The target is a glycosyltransferase subfamily 4-like N-terminal domain-containing protein from Paenibacillus.

Target sequence: MRILLVTYWGLTNMGGIWTYMSQLAAKLREQGHTVTLMGSNAENQTLYLLDNNFSFDKKAFYSTLLPHLDPLNYPHLHAEHGIFSFELGRYVFEGGAAYLGLDGYDIIHAQDPIASYAVRRILKEPVPLITSVHGALAREAYYEYKALEPELTPEEYAGRPIWGYFRRMEALGAEAADMVLVSPPNGSASW

Starting minibinder: MEEELEELDELIEELDEESEDSKDAKVIVMKVLILFIKEEIVDEEIAKRGKRVAEKALAYIRRNR

This is the structural model for those sequences.
């Protein structure tokens, strides 16, 4: 079968999603499947197909798109800077995935809820969409904010609109999938 | 490549007509994306991808009217 493994996040890094994707791809190829990998480069500037060296310039598109989603015409998107930044990044990913193409695969396997939702929105054909959840997006994003605000507590973070935004993305990603797979080590963290 | 570019221009014109008054952020994103791709067309493969994106944008707009 022709299989697409796709993530909103980076390829070829030390992250758990990449480790899972690379191991899964190796096993699927041993079984005789054709596996394509889609994700961002290490600098998060391009979205690309690892084996085909075909790419989309996310940074350039982000900069081109930004003035068209201005506060005067889209006040709801600008209610909170952090949410706007992620919404814009999600639109850029969705556009890049459409450009790189989702046609010609027998199965698409998204590795996170953001990729899952984006893929569902741009799929033309009834291709099976499997989505792996490698962790709680909303809870794991806390550590990104804590890196910038070392005294940020989980309770303070969970009270921010960005928490609700990530929880919504988790729900939308799960609802978009035909099947959801959960990875126990990262998804078992208690809050 | 000239044929693909002409077809893309026709799709862009149709897209503009179908979405003239739209404030839908998704529509704006797709329109900007198509123009962004058009400015980066250096071969037939990229032109074909631009056309495919334009066709998806038109389908979205028509479905959500």
């Amino acid at each position: 079968m022709r299989i697409l493994l796709v993530t909103y996040w980076g390829l070829t890094n030390m992250g758990g999603i990449w480790t899972y994707m690379s191991q899964l791809a190796a096993k699927l190829r041993e079984q005789g499947h054709t596996v394509t990998l889609m994700g961002s480069n290490a600098e998060n500037q391009t979205l690309y197909l690892l084996d085909n060296n075909f790419s989309f310039d996310k940074k350039a598109f982000y900069s081109t798109l930004l003035p068209h989603l201005d506060p005067l015409n889209y006040p709801h998107l600008h209610a909170e800077h952090g949410i706007f930044s992620f919404e814009l990044g999600r639109y850029v990913f969705e556009g890049g995935a459409a450009y790189l193409g989702l046609d010609g695969y027998d199965i698409i396997h998204a590795q996170d809820p953001i990729a899952s939702y984006a893929v569902r929105r741009i799929l033309k054909e009834p291709v099976p969409l499997i989505t792996s959840v490698h962790g709680a997006l909303a809870r794991e994003a806390y550590y990104e904010y804590k890196a910038l605000e070392p005294e940020l507590t989980p309770e303070e973070y969970a009270g921010r609109p960005i928490w609700g935004y990530f929880r919504r993305m988790e729900a939308l990603g799960a609802e978009a999938a035909d099947m959801v797979l959960v990875s126990p080590p990262n998804g078992s963290a208690s809050w | 490549m000239e044929e693909e570019l002409e077809e893309l221009d026709e799709l862009i014109e149709e897209l503009d007509e179908e979405s003239e008054d739209s404030k839908d952020a998704k529509v704006i994103v797709m329109k900007v994306l198509i123009l962004f791709i058009k400015e980066e067309i250096v071969d037939e493969e990229i032109a074909k991808r631009g056309k495919r994106v334009a066709e998806k944008a038109l389908a979205y707009i028509r479905r959500n009217r």

All structures and binding effects described here are computed predictions, and none has been measured.

## Candidate 1: positions 36 and 37

Q: In the binder's second helix, F36 packs against target F56, A60, F61 and T64, and I37 against target Y99. What happens with F to M at position 36 and I to K at position 37?

A: The predicted effect is strongly negative, with no reliable bound structure. Losing a ring and adding a charge could each disturb this hydrophobic contact. The starting design remains the parent, the best so far and the base for the next mutations.

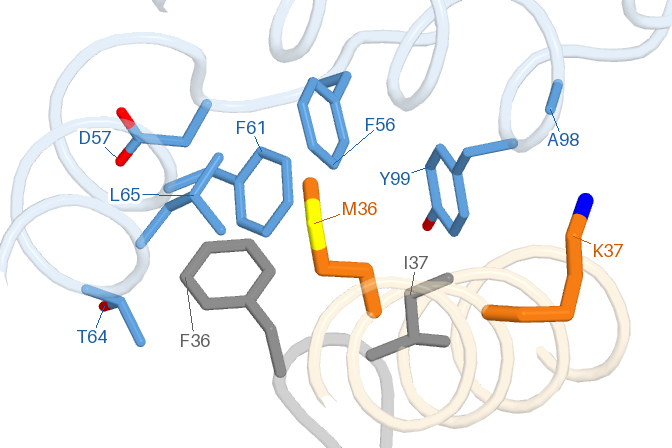
Positions 36 (F to M) and 37 (I to K) overlaid on the parent's pose, with old side chains gray, new ones orange and target residues, including F56, F61 and Y99, blue. Dashes in these pictures mark polar contacts in a single prediction; the text follows the consensus of the predictions, so the two can differ.

## Candidate 2: positions 28 and 36

Q: Binder I28 only grazes target H68, L69 and Y74, while F36 lies against target F56 and F61. How does I to F at position 28 fare alongside F to I at position 36?

A: The modelled interface deteriorates sharply, and no convincing complex forms. Isoleucine may cover the aromatic patch poorly, though the added bulk at 28 could also be responsible.

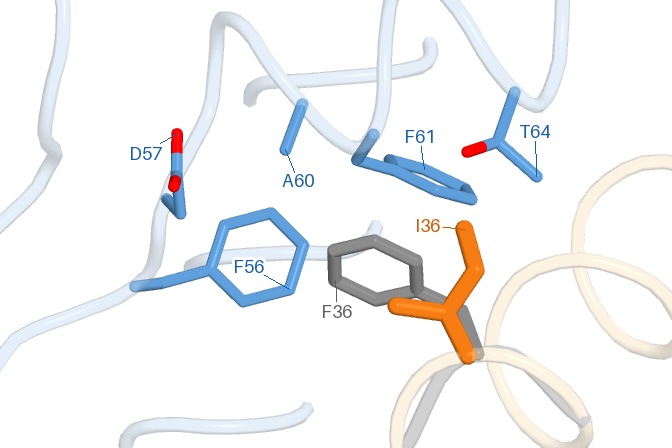
F to I at position 36, overlaid on the parent's pose near target F56, F61 and T64.

## Candidate 3: positions 24 and 25

Q: Binder D24, in a loop, brushes target Y74, and A25 sits against target Y74 and Y91. What about D to I at position 24 with A to L at position 25?

A: This candidate is expected to be a much weaker binder, and its placement is uncertain. Leucine may crowd the tyrosines, or the loop may need its aspartate.

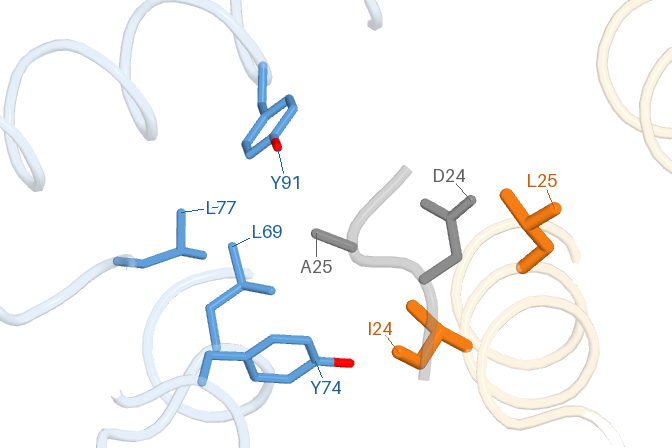
Positions 24 (D to I) and 25 (A to L), overlaid on the parent's pose near target Y74 and Y91.

## Candidate 4: position 23

Q: Binder K23 hydrogen-bonds to target N73 and makes a backbone hydrogen bond with target Y74. What does K to D at position 23 do?

A: It is predicted to be very damaging, leaving no dependable binding mode. A short, negative side chain may suit this target loop poorly, or may reshape the binder's own acid-rich loop.

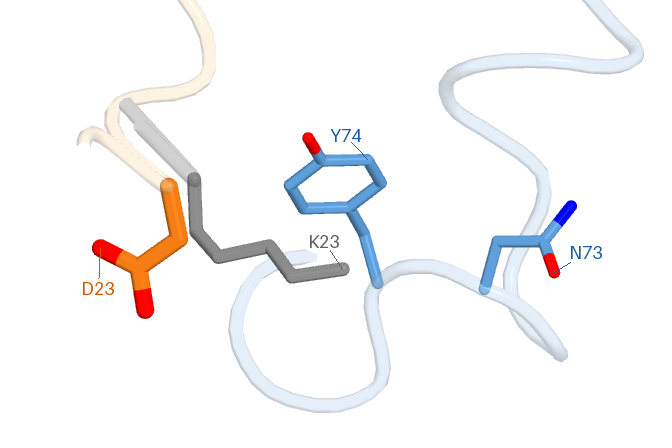
K to D at position 23, with target N73 and Y74.

## Candidate 5: position 36

Q: How does F to M at position 36 behave alone, replacing the ring that contacts target F56, A60, F61 and T64?

A: The predicted effect is heavily negative, and the binder finds no credible placement. This mutation alone could therefore account for candidate 1. Methionine is hydrophobic but flexible, which suggests that the patch favors a broad, rigid ring.

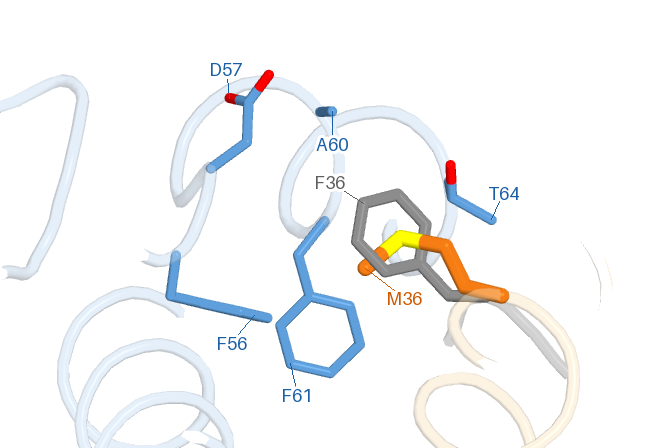
F to M at position 36, with target F56, A60, F61 and T64.

## Candidate 6: positions 33 and 37

Q: Binder L33 nestles against target F56, F61 and G95, and I37 meets target Y99. What follows from L to I at position 33 and I to V at position 37?

A: Conservative as they look, the pair is predicted to be severely damaging, with no trustworthy complex. Isoleucine branches closer to the backbone than leucine, and valine shortens the reach at 37. Either might spoil a close fit.

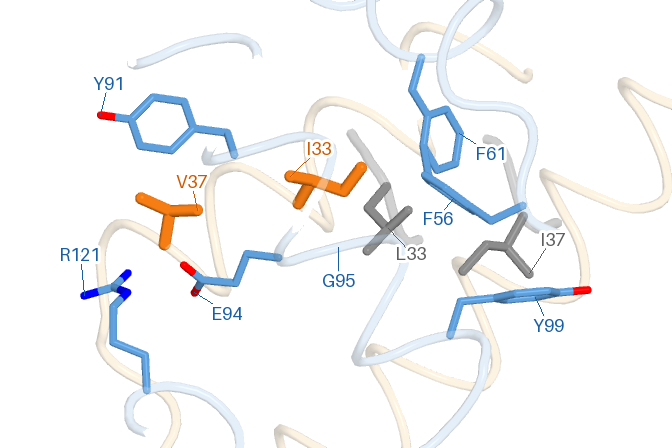
Positions 33 (L to I) and 37 (I to V), with target F56, F61, G95 and Y99.

## Candidate 7: position 26

Q: Binder K26 forms a salt bridge with target E94 but also lies near the positive target R121. What is the effect of K to L at position 26?

A: The modelled interface deteriorates badly, and no clear bound arrangement emerges. Leucine removes both an attraction and a repulsion, perhaps without packing well enough in return, but there are no contacts to confirm this.

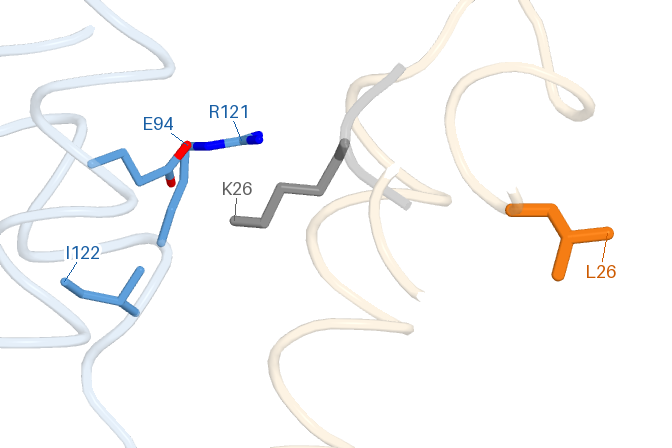
K to L at position 26, overlaid on the parent's pose near target E94, R121 and I122.

## Candidate 8: position 33

Q: What comes of L to N at position 33, where the leucine touches target F56, F61 and G95?

A: A far weaker binder is expected, and the complex cannot be modelled with confidence. The likely cost is burying a polar amide among rings that offer it few hydrogen-bond partners.

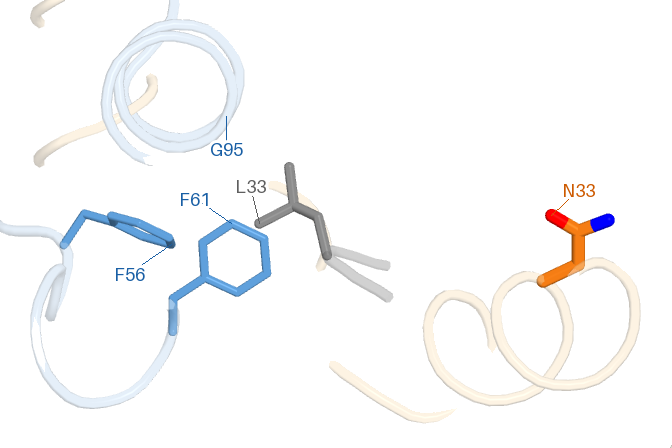
L to N at position 33, overlaid on the parent's pose near target F56, F61 and G95.

## Candidate 9: positions 25 and 49

Q: Binder A25 touches target Y74 and Y91. R49, in the third helix, packs on target F54 and Y99 and hydrogen-bonds to the backbone of target Y99 and L100. What about A to W at position 25 with R to E at position 49?

A: The predicted effect is sharply negative, without a reliable docked structure. Tryptophan may be too large, and glutamate cannot donate hydrogen bonds to backbone carbonyls. Their contributions cannot be separated.

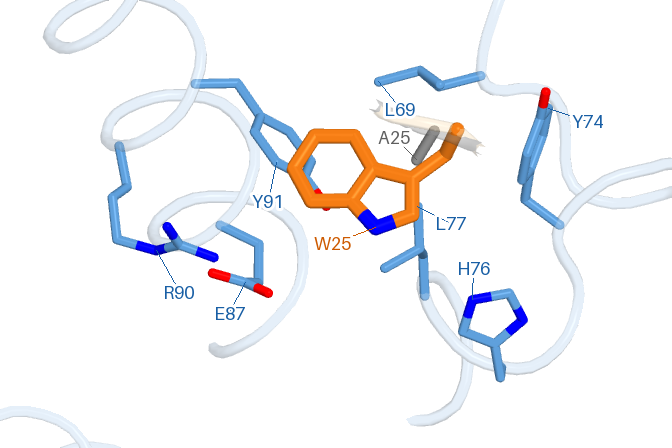
A to W at position 25, overlaid on the parent's pose near target Y74, L77 and Y91.

## Candidate 10: position 32

Q: Binder V32 rests on a target helix, at F61, T64, L65 and H68. How does V to H at position 32 fare?

A: The modelled interface deteriorates, though the binder still docks. H32 keeps only target L65 and H68. New contacts from binder V29 to target F61, and from binder R52 and V53 to target Y99, do not compensate. A larger, polar ring probably fits less well than compact valine.

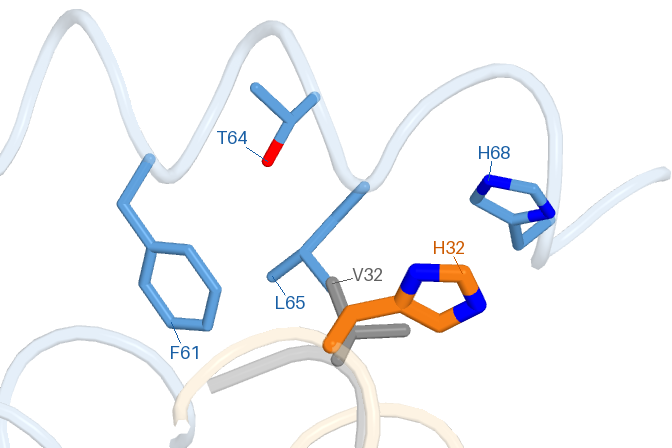
V to H at position 32, with target F61, T64, L65 and H68.

## Candidate 11: positions 55 and 56

Q: In the binder's third helix, E55 has no lasting target contact, and K56 hydrogen-bonds to the backbone of target I122. What happens with E to Q at position 55 and K to Y at position 56?

A: The predicted effect is positive, and this candidate becomes the parent. Binder Y56 hydrogen-bonds to target E94 and packs against target E94, R121 and I122, while Q55 just brushes target K124. Elsewhere some contacts form and others go, including binder K23's bond to target N73. Tyrosine's combination of ring and hydroxyl plausibly helps, but neither mutation is tested alone.

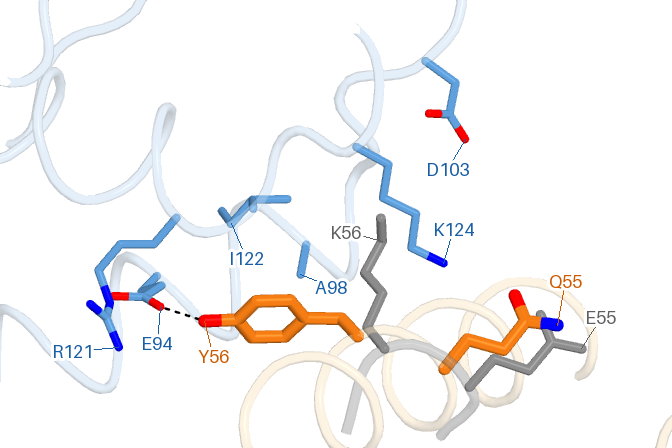
Positions 55 (E to Q) and 56 (K to Y), with target E94, R121, I122 and K124.

## Candidate 12: positions 45 and 60

Q: Binder E45 leans on target F54, and binder Y60 lightly touches target R121. What do E to L at position 45 and Y to H at position 60 do?

A: Together they are predicted to be very damaging, so candidate 11 stays the parent. L45 makes no stable contact, H60 still only skims target R121, and binder R49 loses its bond to the backbone of target L100. These modest changes do not fully explain so large a decline.

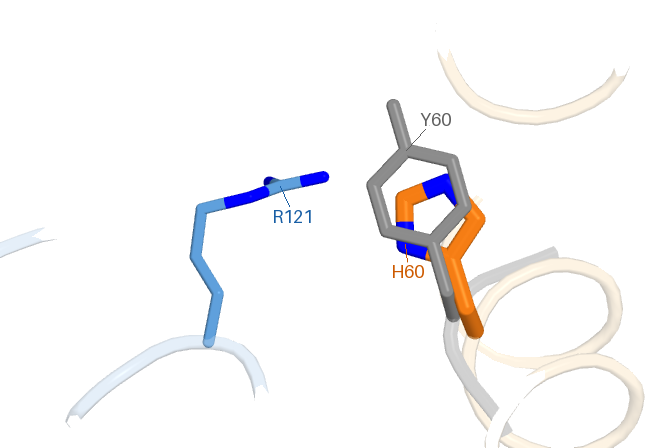
Y to H at position 60, with target R121.

## Candidate 13: position 26

Q: In the current parent, K26 packs on target Y91 and pairs with target E94, still close to the like charge of target R121. What about K to F at position 26?

A: The modelled interface improves greatly, making this the new parent. F26 packs against target E94, R121 and I122. Binder M30 gains target A98, and binder Y56 bonds to the backbone of target L102, outweighing, with the other gains, losses such as the salt bridge from binder R52 to target D103.

A flat ring can lie along the hydrocarbon parts of charged side chains and interact favorably with arginine. That may be why phenylalanine helps where leucine does not, although leucine is tested in a parent without Y56.

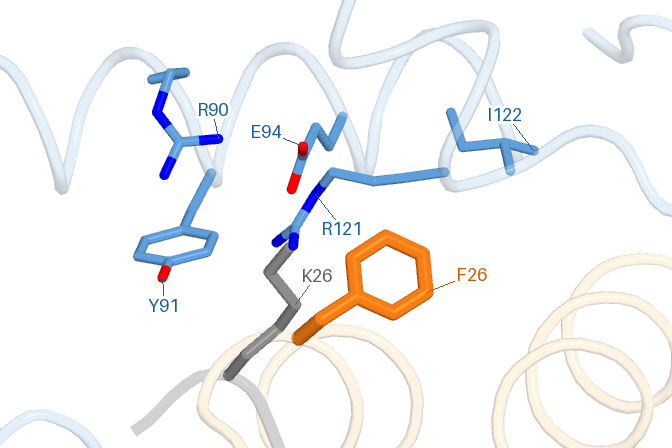
K to F at position 26, with target Y91, E94, R121 and I122.

## Candidate 14: positions 33 and 52

Q: Binder L33 contacts target F56, F61 and G95. Binder R52 packs on target G101 and hydrogen-bonds to the backbone of target Y99 and L100. How does L to F at position 33 fare with R to N at position 52?

A: This candidate is expected to be a much weaker binder. F33 adds target G96 and Y99, but N52 loses the backbone bonds and only grazes target D103 and K124. Binder F26 also loses target I122, and binder M30 and Y56 lose target A98. The larger ring may wedge the helices out of position, though the shortening at 52 could contribute.

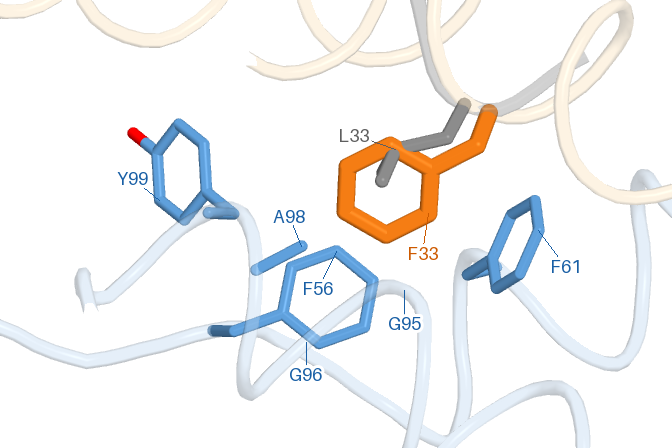
L to F at position 33, with target F56, F61, G95 and Y99.

## Candidate 15: position 52

Q: What does R to M at position 52 do, given the arginine's packing on target G101 and its bonds to the backbone of target Y99 and L100?

A: It is predicted to be tolerated, with no real change, and the parent is retained. M52 gives up the hydrogen bonds but still packs on target G101, and binder Q55 now packs on target K124. Those bonds appear dispensable, at least when a long side chain remains.

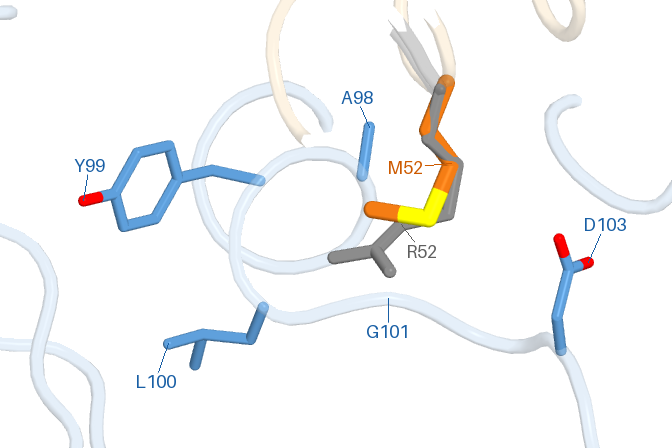
R to M at position 52, with target Y99, L100 and G101.

## Candidate 16: positions 55 and 56

Q: Binder Q55 skims target K124. Binder Y56 now packs on target A98, D103, I122 and K124, and hydrogen-bonds to the target's L102 backbone and D103 backbone and side chain. What follows from Q to V at position 55 and Y to L at position 56?

A: The predicted effect is negative. V55 packs on target K124, but L56 keeps only target A98 and K124, and binder R63 loses its bond to the backbone of target L123. Leucine's shorter reach and lack of a hydroxyl are the likely cause, though the valine may play a part.

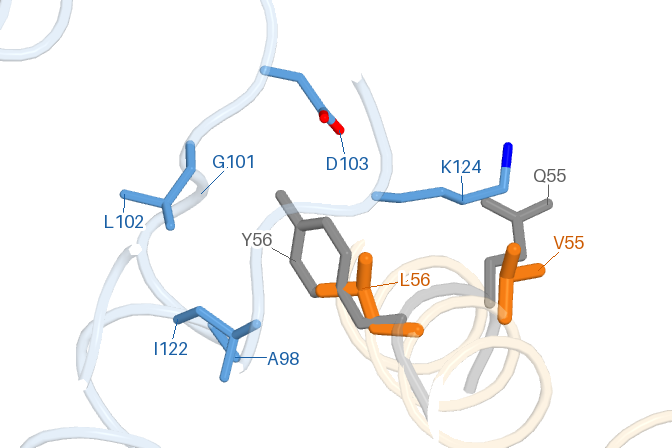
Positions 55 (Q to V) and 56 (Y to L), with target A98, L102, D103 and K124.

## Candidate 17: position 33

Q: What is the effect of L to K at position 33, where leucine meets target F56, F61 and G95?

A: The mutation is predicted to be highly damaging, and no convincing complex remains. Burying a charge in this nonpolar pocket is probably costly.

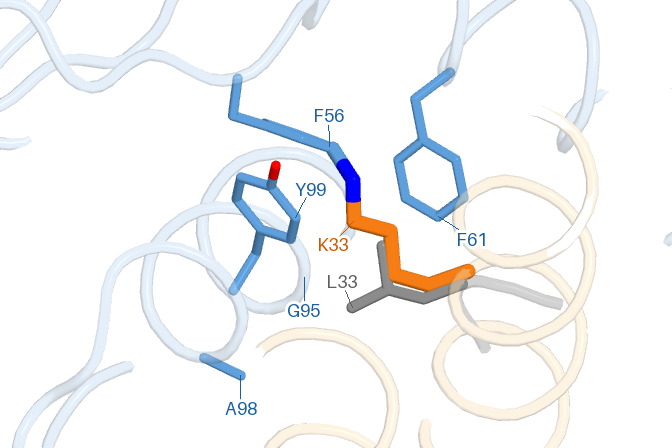
L to K at position 33, with target F56, F61, G95 and Y99.

## What the target favors

The best design is candidate 13, which carries K to F at position 26, E to Q at position 55 and K to Y at position 56. Its modelled interface is confident, and it is expected to be a much stronger binder than the starting design.

Final sequence: MEEELEELDELIEELDEESEDSKDAFVIVMKVLILFIKEEIVDEEIAKRGKRVAQYALAYIRRNR

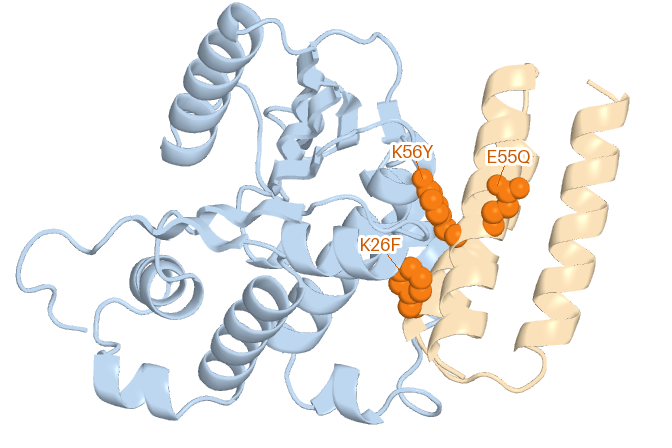
The final complex, with the target pale blue, the binder pale orange and side chains that differ from the start as orange spheres.

The predictions favor a closely fitted hydrophobic core on the binder's second helix: leucine at 33 and phenylalanine at 36 against target F56 and F61, with valine at 32 beside them. V29 and I37 extend this surface to target Y91 and Y99.

Next to that core, they favor aromatic rings: phenylalanine at 26 against target E94, R121 and I122, and, on evidence from paired mutations, tyrosine at 56 bonding to the target loop at L102 and D103. Position 52 accepts arginine or methionine. Lysine at 23 is worth keeping, as are probably alanine at 25 and arginine at 49, though those two change only alongside other mutations.

The predictions argue against polar or charged side chains at 33, histidine at 32 and aspartate at 23. They also discourage treating hydrophobic residues as interchangeable: methionine at 36 and leucine at 26 both fare badly where phenylalanine does well.